Recognition of a DUF1353 protein by a helical minibinder

A tryptophan, with its broad indole ring, was the most distinctive residue on a helical surface of the target, a DUF1353 domain-containing protein from Lentisphaerota.

Target sequence: MKIDVHKEDDRGNVYTLLEPLEYMGLTIPAGFESDGASVPRFFWQLVFPPGDSKALHAAFVHDYIYRTHPAGWTRADADKAFRELLIAGGIPARRANLAYYGVRWFGGGSWKEGKK

Starting minibinder, 67 residues: SDEDEDEDLRFARDLREVARDAEELIEEYRENNPDDEEYEEEIEAFEAFAESLKELAEEIEEREARQ

Predicted structure:
């Protein structure tokens, strides 16, 4: 996965996908921007230490699904994928499970603001 | 059934483990950032989340204890 990172005054770090990302039948296009908006802000301070790239793949997929509501994907599906991608990226399973329950509990608002 | 009861008690145990992990992370954050007010609202919400998980686990355990 190739990405670019830049800082925006009102959003903090914004990550831009430089090549298409394939995941479980989804194609996330090059140019997609992720700022982790589908994930509680607290996670980036404690659950995912600053500068840790291990969560980026999971964040891209989660933000994409939350924002676009791709056919065949529920919010529950996206949250499960988030946990698996965190683990695959090297986040300890206990922390990935905490993040999973966090987005299960807090993610409904972000999901509703995405494409309907 | 015994399998359904075992699954429910396992879920309750998992909820308690997640709540404990959240509380430990919150405690660590506060110890390292004693004067931080920037994230206080988010931390309080996460504390309430951990408490809610423990309450749900207790409800499951009490239900299974009665049969």
């Amino acid at each position: 996965m190739k990405i670019d990172v830049h800082k925006e005054d009102d959003r903090g770090n914004v990550y831009t996908l430089l090549e298409p990302l394939e995941y479980m039948g989804l194609t996330i296009p090059a140019g997609f921007e992720s700022d982790g908006a589908s994930v509680p802000r607290f996670f980036w301070q404690l659950v995912f230490p600053p500068g840790d790239s291990k969560a980026l793949h999971a964040a891209f997929v989660h933000d994409y699904i939350y924002r676009t509501h791709p056919a065949g994907w529920t919010r529950a599906d996206a949250d499960k994928a988030f946990r698996e991608l965190l683990i695959a990226g090297g986040i300890p399973a206990r922390r990935a499970n905490l993040a999973y329950y966090g987005v299960r509990w807090f993610g409904g608002g972000s999901w509703k603001e995405g494409k309907k | 059934s015994d399998e359904d009861e075992d699954e429910d008690l396992r879920f309750a145990r998992d909820l308690r483990e997640v709540a404990r992990d959240a509380e430990e992370l919150i405690e660590e954050y506060r110890e390292n950032n004693p004067d931080d007010e920037e994230y206080e609202e988010e931390i309080e919400a996460f504390e309430a989340f951990a408490e809610s998980l423990k309450e749900l686990a207790e409800e499951i355990e009490e239900r299974e204890a009665r049969q």

None of the binders described here was made or assayed, and all structures and effects on binding were computed. Each candidate introduced substitutions into the template, meaning the best design up to that point.

1. The thing to know about E42M with A45V was that the pair weakened predicted binding. Both added hydrophobic bulk to the binder's second helix, and one removed a negative charge. Neither design could be placed reliably on the target, so contacts offered no explanation. The starting design remained the template.

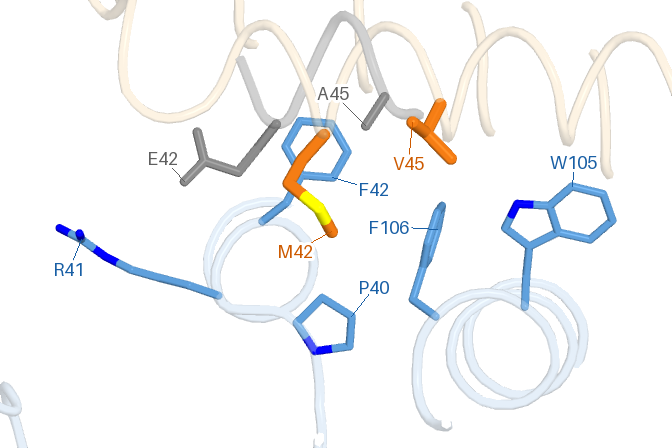
E42M and A45V near target Phe42, Trp105 and Phe106, with old side chains gray, new ones orange and target residues blue. The close-ups each come from a single predicted structure, whose polar contacts are dashed; the text follows the consensus of the predictions, so the two can differ.

2. In essence, F11W, E42Q and L53M left modelled binding about where it was. A defined pose did emerge: binder Gln42 lay against target Phe42, Met53 rested on target Trp105, and Trp11, in the first helix, grazed target Tyr101. These contacts brought no clear advantage, and the substitutions were not retained.

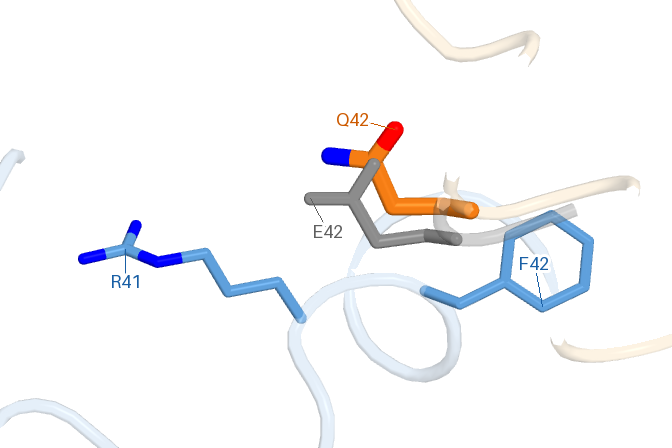
E42Q beside target Arg41 and Phe42.

3. With F11L, E24W and L25Q, predicted binding went down. The first helix lost one aromatic ring, gained another and exchanged a leucine for a polar amide. Without a dependable pose, the cause could not be traced, and the template stood.

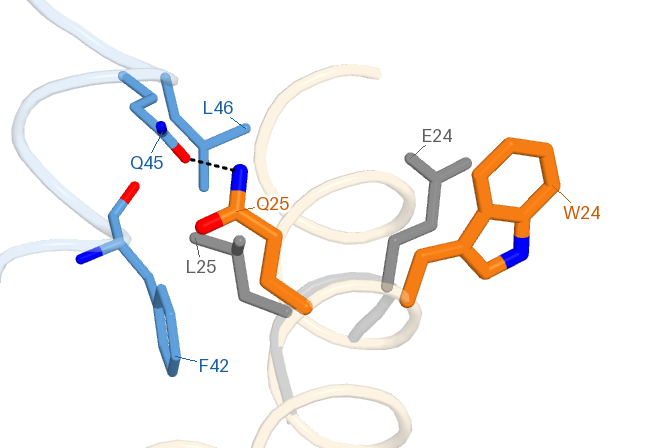
L25Q and E24W with target Phe42, Gln45 and Leu46, the old binder superimposed on the new pose.

4. The main point about V18H and A45E was that they weakened the computed interaction. Each helix traded a small hydrophobic side chain for a polar one, but the binder's placement stayed too uncertain to explain the result. Both were discarded.

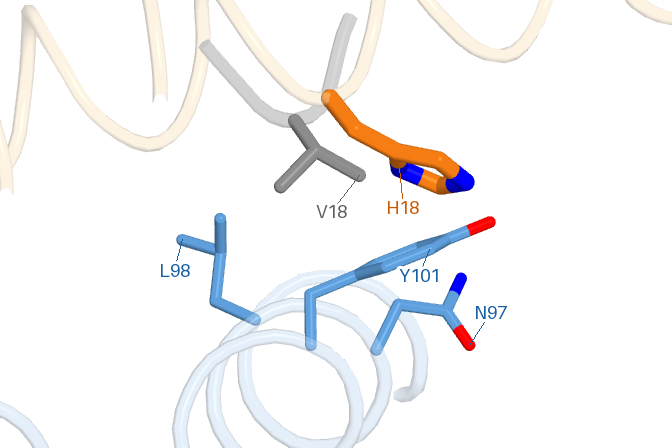
V18H near target Asn97, Leu98 and Tyr101.

5. In short, V18W and F46Y pushed expected binding downward. They put a bulky indole on the first helix and a hydroxyl on a ring in the second. Again there were no trustworthy contacts to interpret, and the template was unchanged.

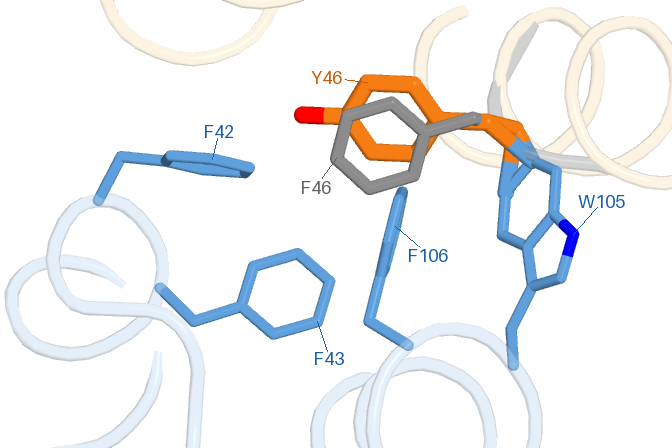
F46Y with target Phe42, Phe43, Trp105 and Phe106, the old binder overlaid on the new pose.

6. For F11Y, I26F and E42R, predicted binding fell. The first helix became more aromatic, while one charge on the second was reversed. The pose remained unresolved, leaving the decline unexplained, and the set was dropped.

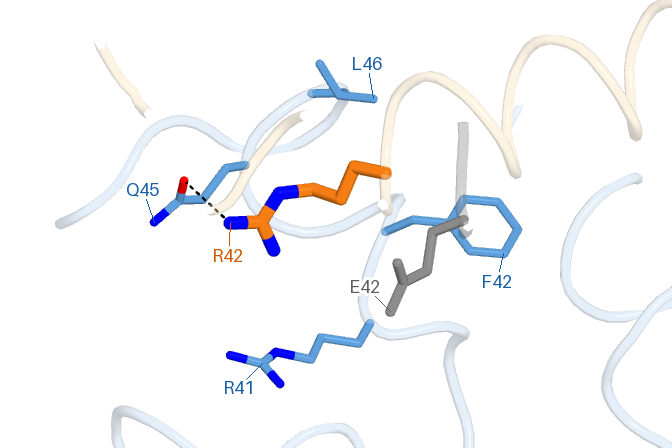
E42R near target Arg41, Phe42, Gln45 and Leu46.

7. What mattered about D21E and F46M was that they strengthened the modelled interaction. The previously unplaced binder now docked. Its Glu21, in the first helix, formed salt bridges with target Arg94 and Arg95 and lay against Leu98, while its Met46, in the second, met target Phe42 and Leu46. Glutamate's extra reach and methionine's flexibility plausibly suited these basic and hydrophobic patches, although neither substitution was tried alone. This candidate became the template.

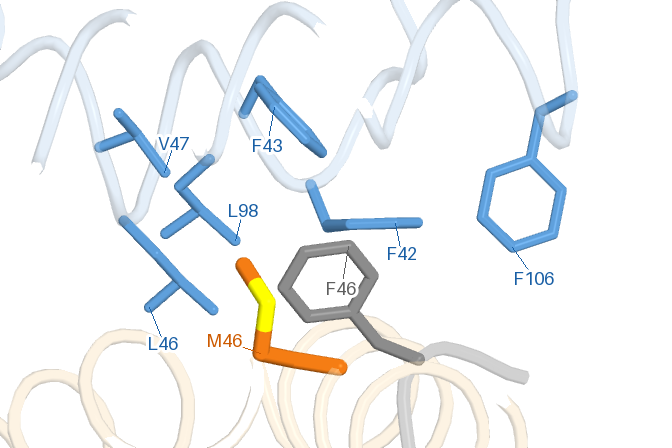
F46M among target Phe42, Phe43, Leu46 and Phe106.

8. Taken together, E3Q and F11D pushed predicted binding sharply upward. In the binder's N-terminal loop, Glu3 had lacked a steady partner, whereas Gln3 rested on target Trp105. In the first helix, Phe11 had leaned on target Tyr101, but Asp11 made no lasting contact. Nearby, binder Asp6 gained a salt bridge to target Arg104, and binder Asp8 gained packing and a hydrogen bond with target Tyr100. The gain perhaps came from this whole segment resettling. Both substitutions were carried forward.

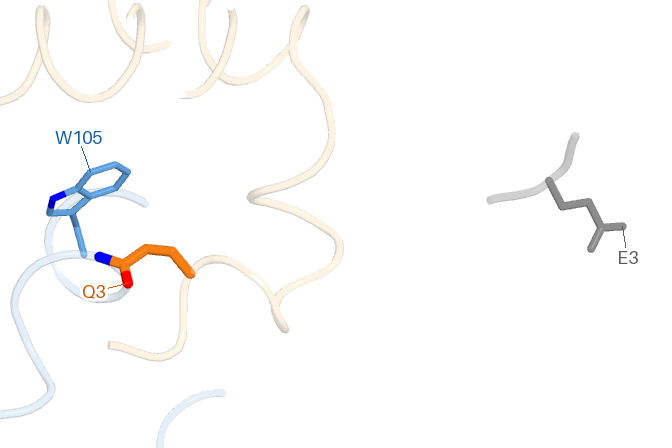
E3Q beside target Trp105, the old binder superimposed on the new pose.

9. With A45Q and S52R, computed binding dropped steeply. In the second helix, Ala45 had sat against target Phe42, while the new glutamine only brushed target Phe106. Binder Arg52 touched target Trp105, as serine had. Salt bridges from binder Asp6 to target Arg104 and binder Glu24 to target Arg94 disappeared, suggesting that the longer side chains had shifted the binder. The template stood.

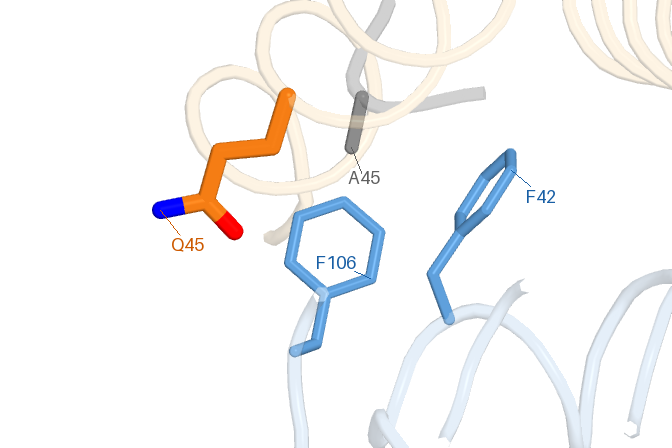
A45Q with target Phe42 and Phe106.

10. The thing to know about V18A and Y39Q was that they weakened predicted binding. Binder Ala18 kept valine's contacts with target Leu98 and Tyr101. In the loop between the helices, Tyr39 had hydrogen-bonded to target Gln45, whereas Gln39 lay on target Phe42. Packing around that phenylalanine grew, but the hydrogen bond to target Tyr100 and binder Glu24's salt bridge were lost, possibly outweighing it. Neither substitution was kept.

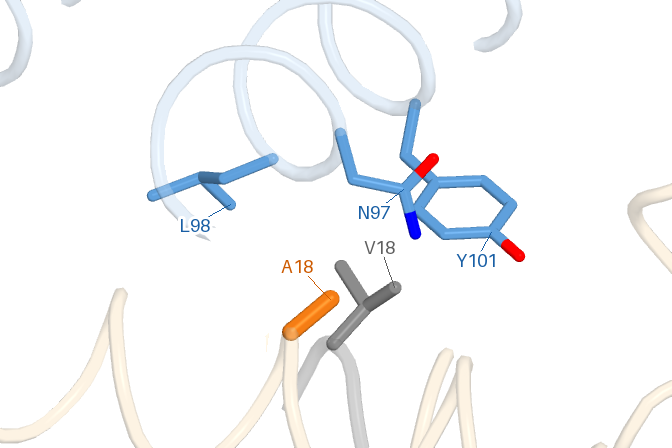
V18A facing target Asn97, Leu98 and Tyr101.

11. In essence, A22I and L53M drove modelled binding far downward. Binder Ile22 met target Leu98, as alanine had, and Met53 added target Tyr101 to leucine's contact with Trp105. However, binder Glu24 lost its salt bridge, and binder Glu42 left target Gln45 and Leu46. Local packing may have come at the expense of the overall fit. The pair was rejected.

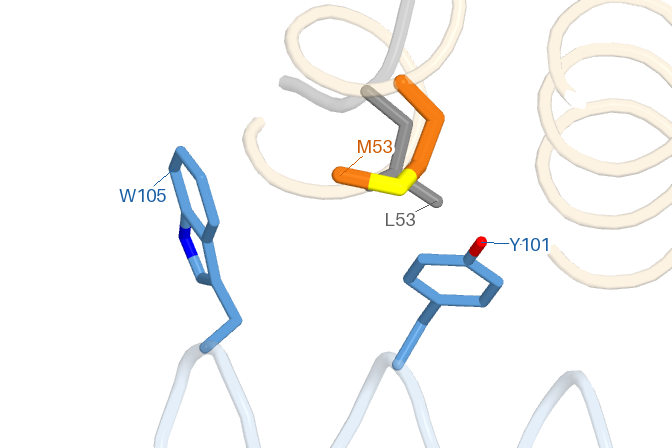
L53M beside target Tyr101 and Trp105.

12. For D2V and L53I, expected binding fell sharply. Binder position 2, in the terminal loop, had no stable partner before or after, and Ile53 stayed on target Trp105. Yet binder Glu21, Leu25 and Phe49 parted from target Arg95, Leu46 and Phe43, respectively. Isoleucine's branching near the backbone may have altered how the helices sat, though the lost charge could also have mattered. The template was retained.

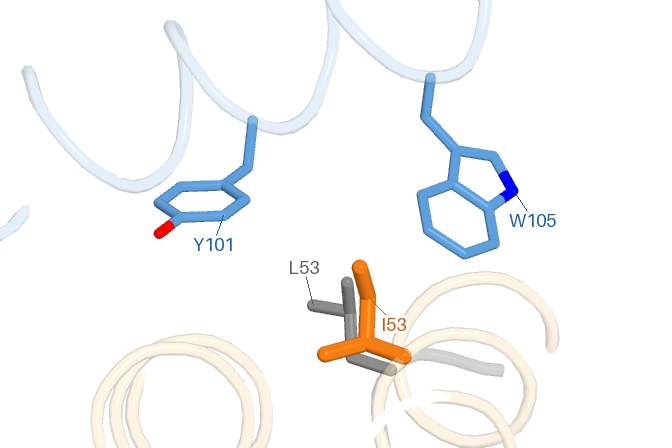
L53I beside target Tyr101 and Trp105.

13. The main point about D14N, V18A and A22L, all in the first helix, was that they strengthened predicted binding. Binder Asp14 had only grazed target Tyr101; Asn14 packed against it and made a backbone hydrogen bond with target Asn97. Positions 18 and 22 kept their partners, including target Leu98. Binder Tyr29, Tyr39 and Ile43 gathered on target Phe42 as contacts with target Gln45 lapsed. Since V18A had also appeared in the unsuccessful candidate 10, its effect perhaps depended on its neighbours, with a larger Leu22 complementing a smaller Ala18. All three entered the template.

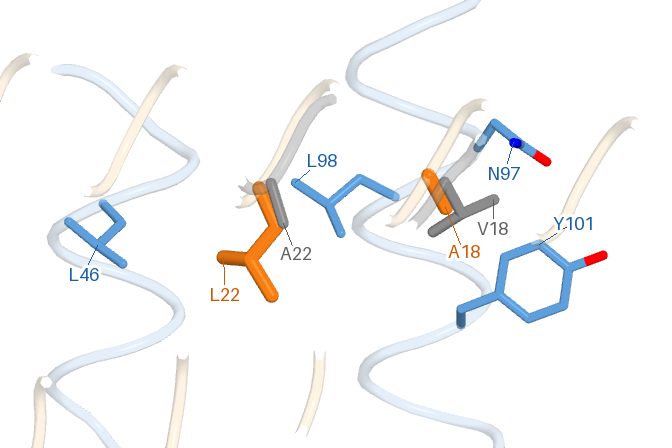
V18A and A22L with target Leu46, Asn97, Leu98 and Tyr101.

14. On balance, L15M and Y39Q moved computed binding very little. Binder position 15, in the first helix, still met target Tyr101, and loop position 39 still met target Phe42. The replacements apparently did similar work, and a new hydrogen bond from binder Asp11 to target Tyr101 brought no evident benefit. They were not adopted.

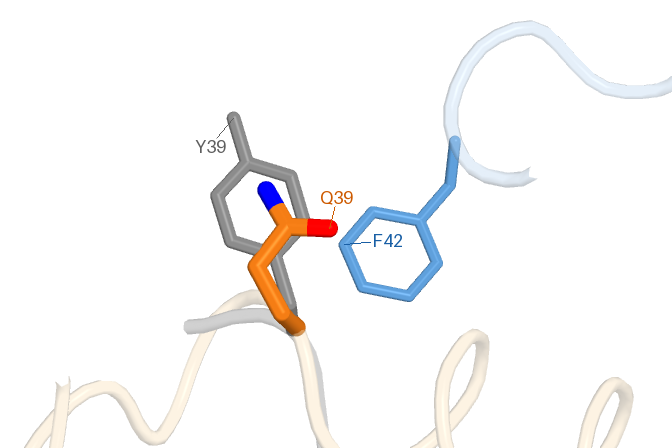
Y39Q beside target Phe42.

15. With R20E, K54R and E58R, predicted binding stayed about level. None of these helical positions engaged the target consistently, before or after, which probably explained why even two charge reversals were tolerated. The template was unchanged.

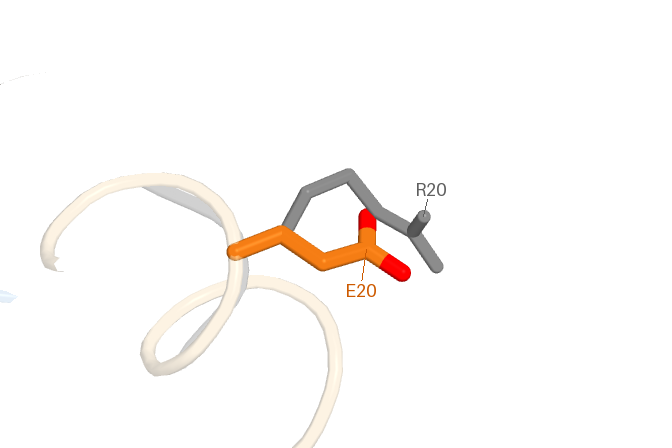
R20E, with no target residue close enough to be drawn.

16. The thing to know about E41K and A45R was that they left modelled binding essentially alone. In this template, neither second-helix position had a steady partner. Binder Lys41 remained free, while Arg45 and its neighbour Met46 reached target Pro40. This seemingly peripheral contact added little, and the pair was set aside.

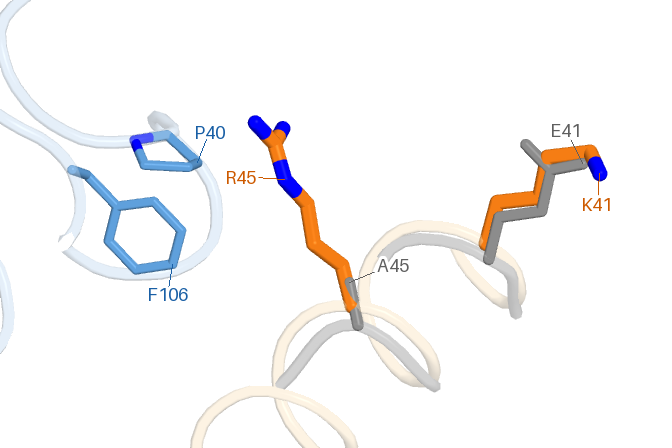
A45R and E41K with target Pro40 and Phe106.

17. In short, L15M and S52K pushed predicted binding downward. Binder Met15 preserved the contact with target Tyr101, and Lys52 that with target Trp105. However, binder Leu53 and Leu56 came away from the indole, and binder Met46 lost target Leu46. Because L15M had been tolerated in candidate 14, suspicion fell on the lysine, which may have crowded out the leucines. The template stood.

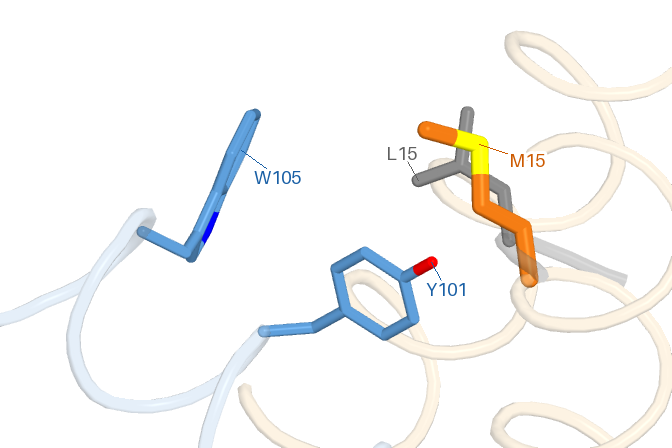
L15M near target Tyr101 and Trp105.

The best design was candidate 13, which carried E3Q, F11D, D14N, V18A, D21E, A22L and F46M. It had a confidently modelled interface and far better predicted binding than the starting design.

Final sequence: SDQDEDEDLRDARNLREAARELEELIEEYRENNPDDEEYEEEIEAMEAFAESLKELAEEIEEREARQ

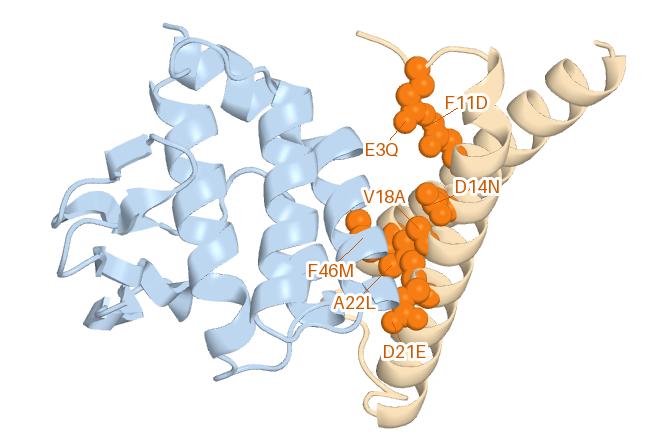
The final complex, with the target pale blue, the binder pale orange and side chains that differ from the start as orange spheres.

The predictions favored two helices covering a hydrophobic surface, with an acidic side chain at its basic edge. On the first helix, Glu21 paired with target Arg94 and Arg95. Binder Asn14, Leu15 and Ala18 lay around target Tyr101, with the asparagine also hydrogen-bonded to target Asn97. Small Ala18 and larger Leu22 shared target Leu98, and binder Leu25 covered target Leu46 and Val47.

On the second helix, the models favored flexible, nonpolar Met46 among target Phe42, Phe43, Leu46 and Phe106, and aromatic Phe49 against target Phe43, Tyr101, Gly102, Trp105 and Phe106. Binder Tyr29, Tyr39, Glu42 and Ile43 enclosed target Phe42, while small Ser52 joined Leu53 and Leu56 on target Trp105. Binder Gln3 and Asp11 were strongly favored as a pair, although neither belonged to the final interface.

The predictions disfavored long cationic side chains at binder position 52 and gave no support to replacing Leu53, though these substitutions were always accompanied by others. Charge changes away from the interface made little difference. The recurring thing to avoid was a set of substitutions that kept its local contacts while loosening salt bridges or packing elsewhere.